Side-chain swaps in a minibinder against a Hyphomicrobiales DUF5615 domain-containing protein

The target, a DUF5615 domain-containing protein: MKFFIDECISPTLSQHLNQKGLHDAVHPRDRGRLRDPDHVVFARAIEEDRIIVTENADDFRKLASAVDLHPGLIILPSVARAEAQRLMDLVIAHLLETGGERPQDLLVNSVLAITIDGAIGIDPLP

The starting binder, 63 residues long: SREERIRRYLERAFRDNSEILLRKVLEVVGPLSPEIKAYIYYLARNVNPELLDFVDEVIREIQ

Computed backbone of the complex, before any changes:
């Protein structure tokens, strides 16, 4: 799966996801692109067909609602980096169980939120 | 651009044999221009003929 990790999340999440070549996750720190405005971040992620992973639900939901075709949005709670990795593993496991061969396609035009307790919700966006 | 994203997502859907993605893209595009419709059937015939019946079904639904 292809991910864009928001700058407010530790780059250790992208390193975790990229282990064993399973995913293609990028973080702005690894690209020298810290502090870009959210609309620039969003536009770049869309052009690269990357699911955005963020703690900033309000700003990214608003951006995604303004387009009719996007790769998807994952909203994580604000937690320690080891917990963020665990929650993201739960998200990926859920997508594999639900989406089978094409888990990333489930998130096209959708938003997934996970709670601290591991509860997952997926809704259309817009 | 939006059109470039549409074309990339169509190509991905046919390459990966993804009915889920193809339906999501076709629903967003709505009424098809002759150019986009021709491209969809080009991909169906040349990339993934297994999706031809699905394409016909979805296009009938959205027209």

The site on the target combines acidic residues (Asp49, Asp68, Asp105) with hydrophobic ones (Leu69, Val108), and the binder meets it mainly through its first two helices. All structures and outcomes here are computed predictions, not measurements. Each candidate is built on and compared with the baseline, the best design so far, and only swaps from an improved candidate carry forward.

1. True or false: L21M with K24R strengthens binding? False; predicted binding weakens. In the baseline's second helix, Leu21 rests against the target's Asp105 and Val108, while Lys24 hydrogen-bonds to the target backbone at Asp105, Leu106 and Val108. Both swaps preserve chemical character, which suggests that shape matters here, but the candidate has no reliable pose to inspect.

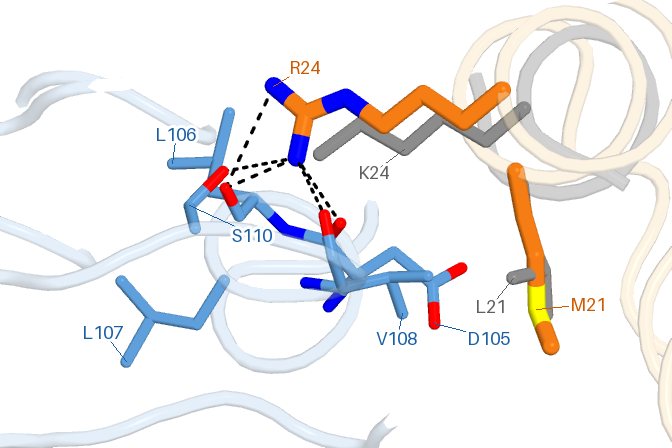
L21M and K24R near the target's Asp105, Leu106 and Val108, with old side chains gray, new ones orange and target residues blue. Throughout, dashed lines are the polar contacts of just the one model drawn; a bond that most other predictions lack is treated as absent in the text.

2. Does the R12D, S18W, K24M candidate outperform the baseline? No, it is predicted to fall far short. The binder's Arg12, Ser18 and Lys24 all engage the target's Asp105, by salt bridge or hydrogen bond. The candidate cannot be placed confidently, but its swaps probably dismantle that network and put acid near acid.

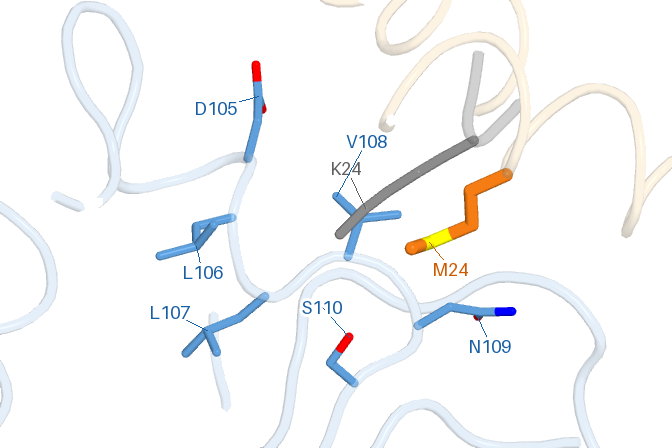
K24M beside the target stretch from Asp105 to Ser110.

3. Is R8N with L21F bad news for binding? Yes, modelled binding suffers. The binder's Arg8, on the first helix, pairs with the target's Asp49 and hydrogen-bonds to its Glu47 backbone. Asparagine is shorter and neutral, and phenylalanine may fit Leu21's space poorly. With no dependable pose, either could be responsible.

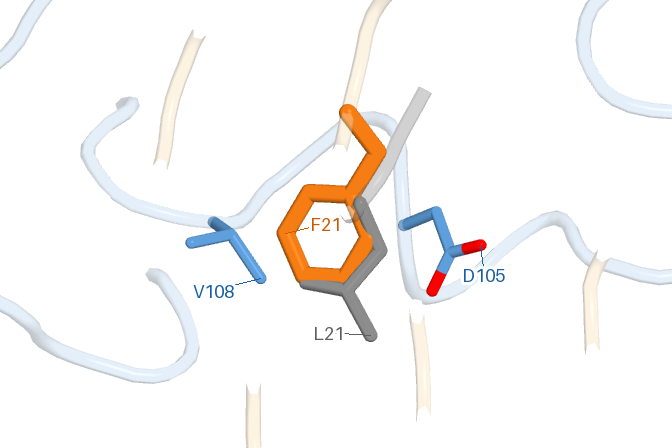
L21F next to the target's Asp105 and Val108.

4. Should R8V, S18Y and I20N go into affinity maturation? No; together they are predicted to undermine binding. Valine cannot keep Arg8's salt bridge, and the other swaps replace the binder's Ser18 and Ile20, which both contact the target's Asp105. Where the new side chains settle is uncertain.

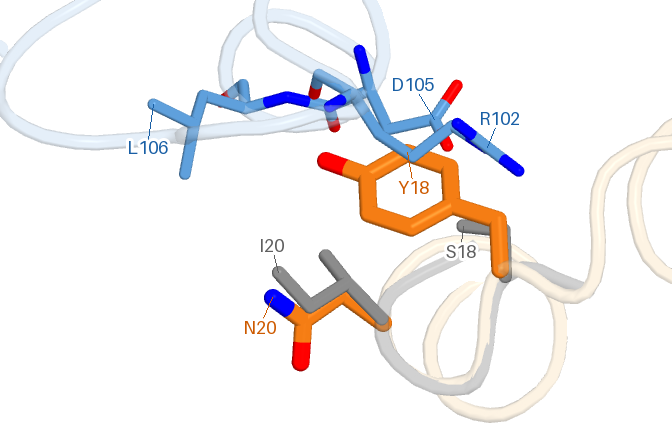
S18Y and I20N, laid onto the baseline's pose, near the target's Arg102, Asp105 and Leu106.

5. Do R5E, R8V and R12F favour binding or disfavour it? They strongly disfavour it in the prediction. These first-helix arginines reach the target's Ile46 and Leu69, its Glu47 and Asp49, and its Asp105, respectively. No trustworthy pose emerges, but stripping positive charge and adding an acid plausibly suits this acidic site badly.

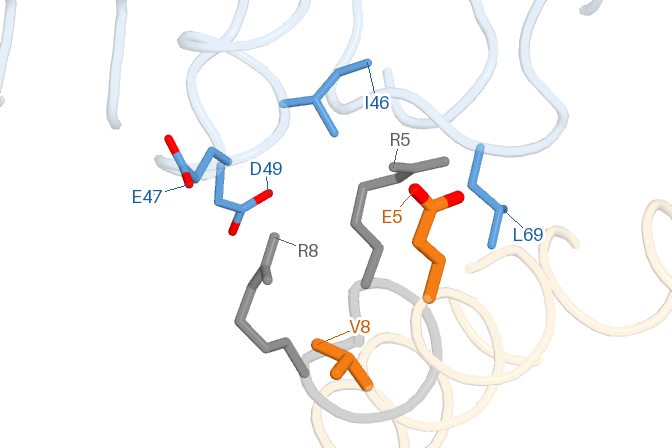
R5E and R8V with the target's Ile46, Glu47, Asp49 and Leu69.

6. True or false: V28N, P31K and I59V together strengthen binding? True; predicted binding improves, and this becomes the baseline. On the second helix, Val28 leans on the target's Asp68, whereas the polar Asn28 hydrogen-bonds to its Asn109. The binder's Lys24 gains a bond to the target's Ser110, and its Val25 and Val29 meet the target's Leu69, although Arg5 loses its backbone bond there. Binder positions 31 and 59 make no lasting contact, so Asn28 is a plausible but unproven contributor.

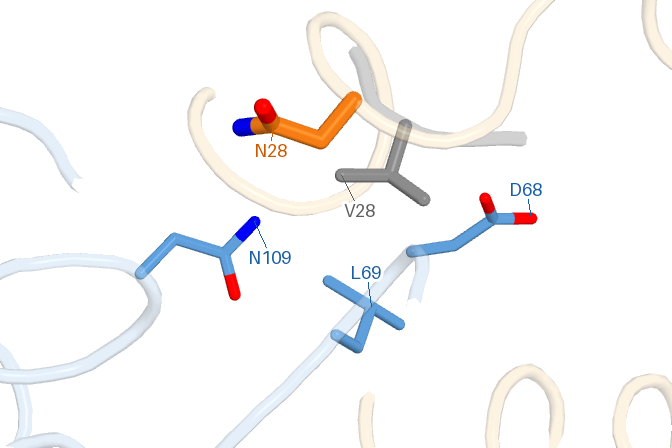
V28N among the target's Asp68, Leu69 and Asn109.

7. Does the D16E, N17D, D56E candidate outperform the baseline? No, it is predicted to underperform. At the end of the first helix, Glu16 keeps Asp16's backbone bond to the target's Arg102 but brings its charge near the target's Asp105. The binder's Asp17 only grazes Arg102, and its Glu56 stays clear. Extra negative charge near Asp105 may be the cost.

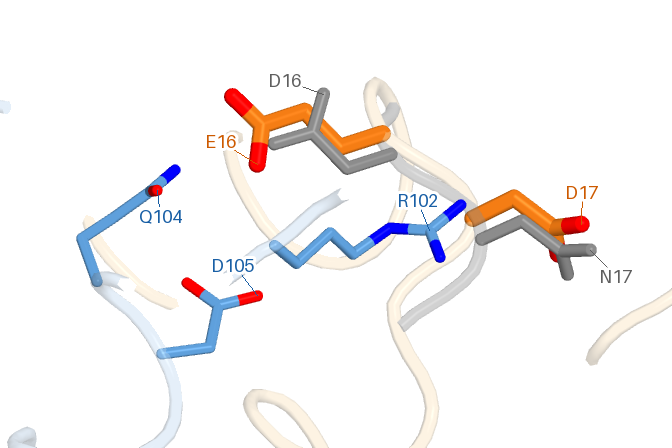
D16E and N17D by the target's Arg102, Gln104 and Asp105.

8. Is D16Y with L21K bad news? Yes, predicted binding suffers. The binder's Tyr16 still lies against the target's Arg102 but loses the backbone bond. Lys21 gives up leucine's contact with the target's Val108 and forms salt bridges to its Asp49 and Asp105, while the binder's Arg8 and Arg12 lose theirs. The lysine seems to displace existing pairs at the price of hydrophobic packing.

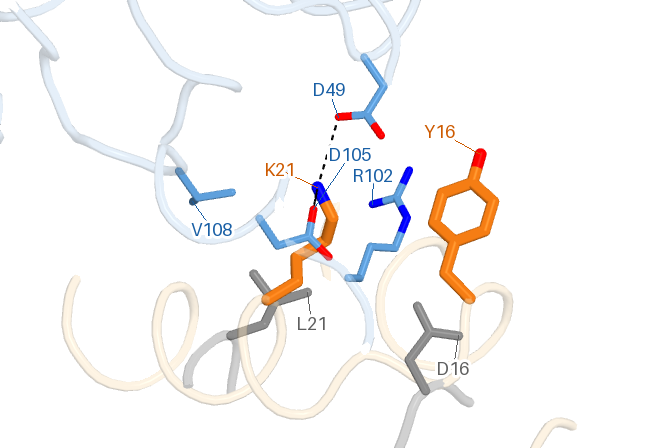
D16Y and L21K with the target's Asp49, Arg102, Asp105 and Val108.

9. Should I6L, Y9H and I20R go into affinity maturation? No; computed binding drops sharply. The binder's Ile6 and Tyr9 cover the target's Leu69, with Tyr9 also reaching Val108, and its Ile20 sits against the target's Asp105. A smaller, more polar histidine may cover that hydrophobic patch poorly, though the pose is unresolved and no swap is isolated.

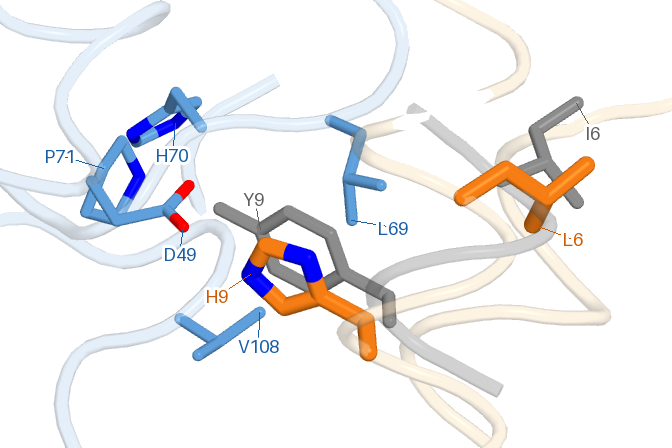
I6L and Y9H near the target's Asp49, Leu69 and Val108.

10. Do R8V, L21M and K24R favour binding or disfavour it? They are predicted to disfavour it. The binder's Met21 keeps leucine's partners, but Val8 loses the target's Asp49, which Tyr9 and Arg12 pick up. Arg24 bonds to the target's Leu106, Asn109 and Ser110 yet lacks lysine's bonds to the Asp105 and Val108 backbone. The binder's Ser18 and Asn28 also lose hydrogen bonds. Lysine's compact tip may fit this backbone better.

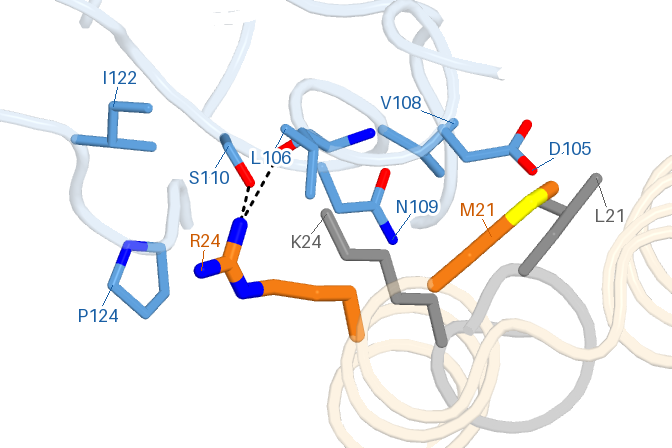
L21M and K24R beside the target's Asp105, Leu106, Val108 and Ser110.

11. True or false: Y9A, K24R and V25M together strengthen binding? False; predicted binding is far weaker, with no credible pose. Alanine removes the ring spanning the target's Leu69 and Val108, while the other swaps alter Lys24's bonding tip and Val25's fit against Leu69. Both binder helices probably lose grip.

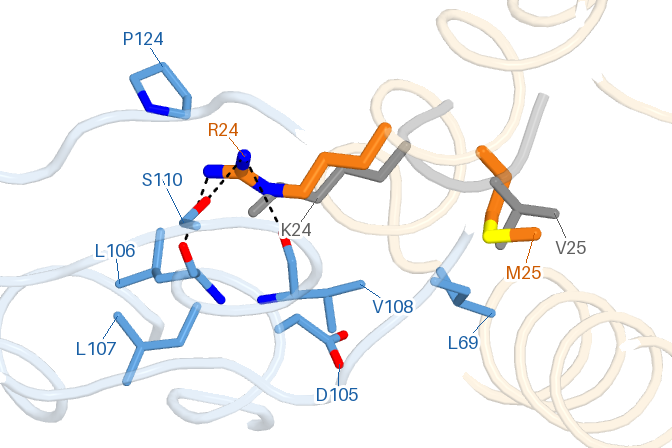
K24R and V25M near the target's Leu69, Leu106, Val108 and Ser110.

12. Does L21A with V29T outperform the baseline? No, it is predicted to do far worse. Alanine has little of Leu21's reach toward the target's Val108, and threonine adds a hydroxyl where the binder's Val29 meets the target's Leu69. Poorer hydrophobic packing is a reasonable inference, although the bound arrangement is uncertain.

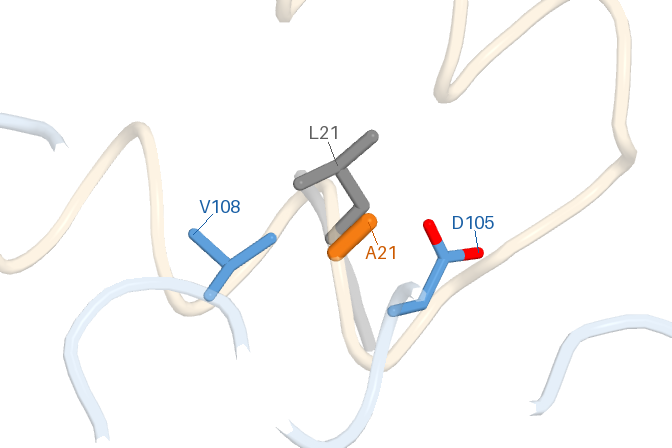
L21A opposite the target's Asp105 and Val108.

13. Are R2L, Y9M and N28D bad news? Yes, modelled binding suffers greatly. The binder gives up Arg2's salt bridge to the target's Asp68, the ring of Tyr9, and the Asn28 amide that bonds to the target's Asn109. No reliable pose shows which loss matters most.

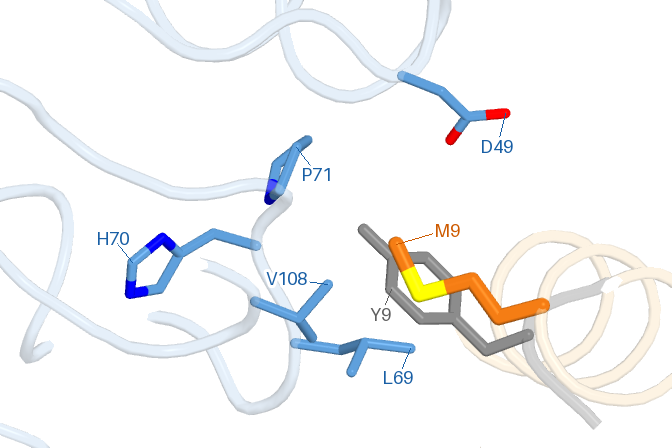
Y9M amid the target's Asp49, Leu69, Pro71 and Val108.

14. Should D16E and L32Y go into affinity maturation? Yes; they are predicted to boost binding and join the baseline. The binder's Glu16 keeps both the backbone bond and the packing with the target's Arg102, despite nearing Asp105, while Tyr32, in a binder loop, just brushes the target's Asp68. Tyr9 now bonds to the target's Asp49 and Arg5 to its Leu69 backbone, though binder residues 25, 28 and 29 lose contacts. D16E also appears in candidate 7, so the accompanying swaps seem to matter.

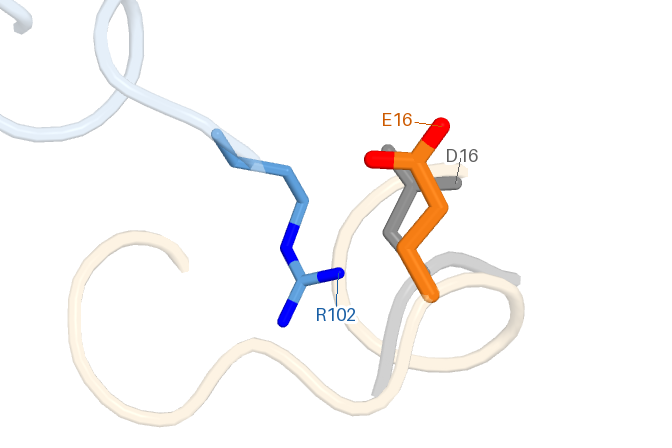
D16E alongside the target's Arg102.

15. Do L21A, K24R and V47E favour binding or disfavour it? They heavily disfavour predicted binding. The binder's Ala21 loses the target's Val108 and scarcely reaches Asp105, while Arg24 again lacks the bonds to their backbone. The pose shifts, breaking the bonds from Arg8 and Tyr9 to the target's Asp49. Binder position 47 has no steady target contact, so the second-helix swaps look the likelier causes.

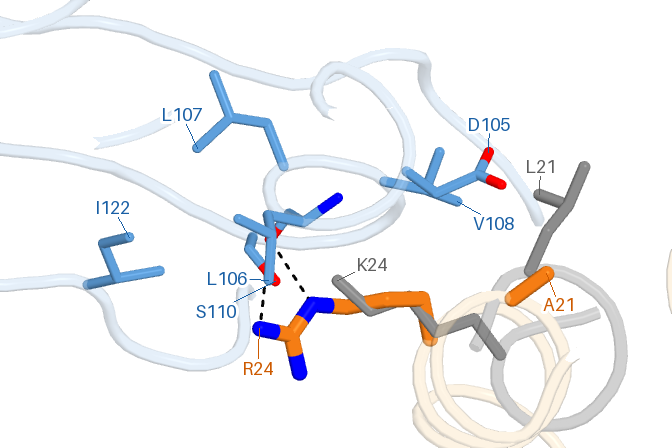
L21A and K24R by the target's Asp105, Leu106, Val108 and Ser110.

16. True or false: R2E, F14L and I62V together strengthen binding? True; predicted binding improves, giving a new baseline. Glu2 trades Arg2's salt bridge with the target's Asp68 for packing and a hydrogen bond to its backbone, and the binder's Lys31 now meets Asp68 too. Binder positions 14 and 62 stay off the interface. Since Glu2 also brings like charges together, the contacts do not fully explain the gain.

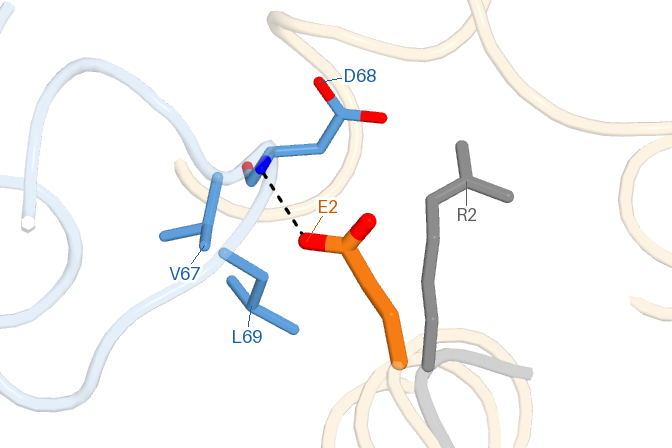
R2E near the target's Val67, Asp68 and Leu69.

17. Does Y9F with L21F outperform the baseline? No, it is predicted to underperform by a wide margin. Both new rings keep the old packing partners, but Phe9 lacks the hydroxyl that bonds to the target's Asp49. The binder's Ser18 and Ile20 also lose hold of the target's Asp105, perhaps because the bulkier Phe21 pushes them away.

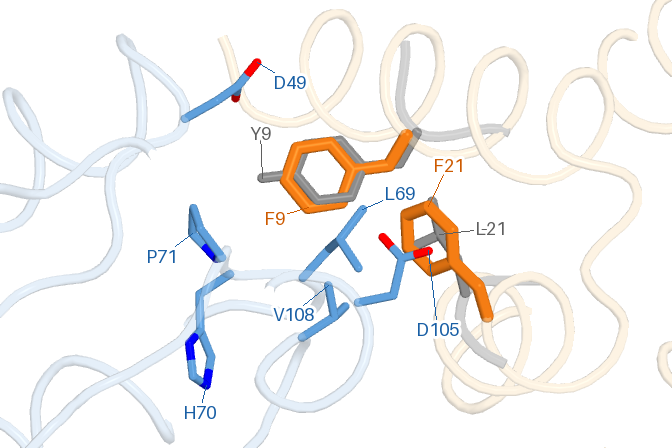
Y9F and L21F with the target's Asp49, Leu69, Pro71, Asp105 and Val108.

The best design is candidate 16, predicted to bind far better than the start. It carries R2E, F14L, D16E, V28N, P31K, L32Y, I59V and I62V: SEEERIRRYLERALRENSEILLRKVLENVGKYSPEIKAYIYYLARNVNPELLDFVDEVVREVQ

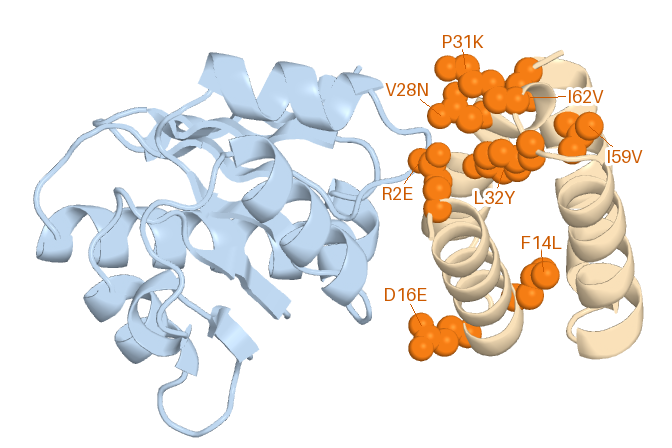
The final complex, with the target pale blue, the binder pale orange and side chains that differ from the start as orange spheres.

The predictions favour a hydrophobic centre ringed by positive charges and hydrogen bonds. In the centre, the binder's Ile6, Tyr9 and Leu21 cover the target's Leu69 and Val108, with Tyr9 also bonding to Asp49. Around them, Arg5 and Lys24 bond to target backbone, Arg8 pairs with the target's Asp49, and Arg12, Ser18 and Ile20 hold its Asp105. The edges allow more change: in the final model, Glu16 pairs with the target's Arg102, while Glu2, Asn28 and Lys31 gather around its Asp68.

No swap is tested alone, so individual preferences remain inferences. Still, the predictions favour keeping tyrosine at binder position 9, leucine at 21 and lysine at 24, even over close chemical relatives. They also argue against removing the arginines at 5, 8 and 12 or putting a bulky ring at 18.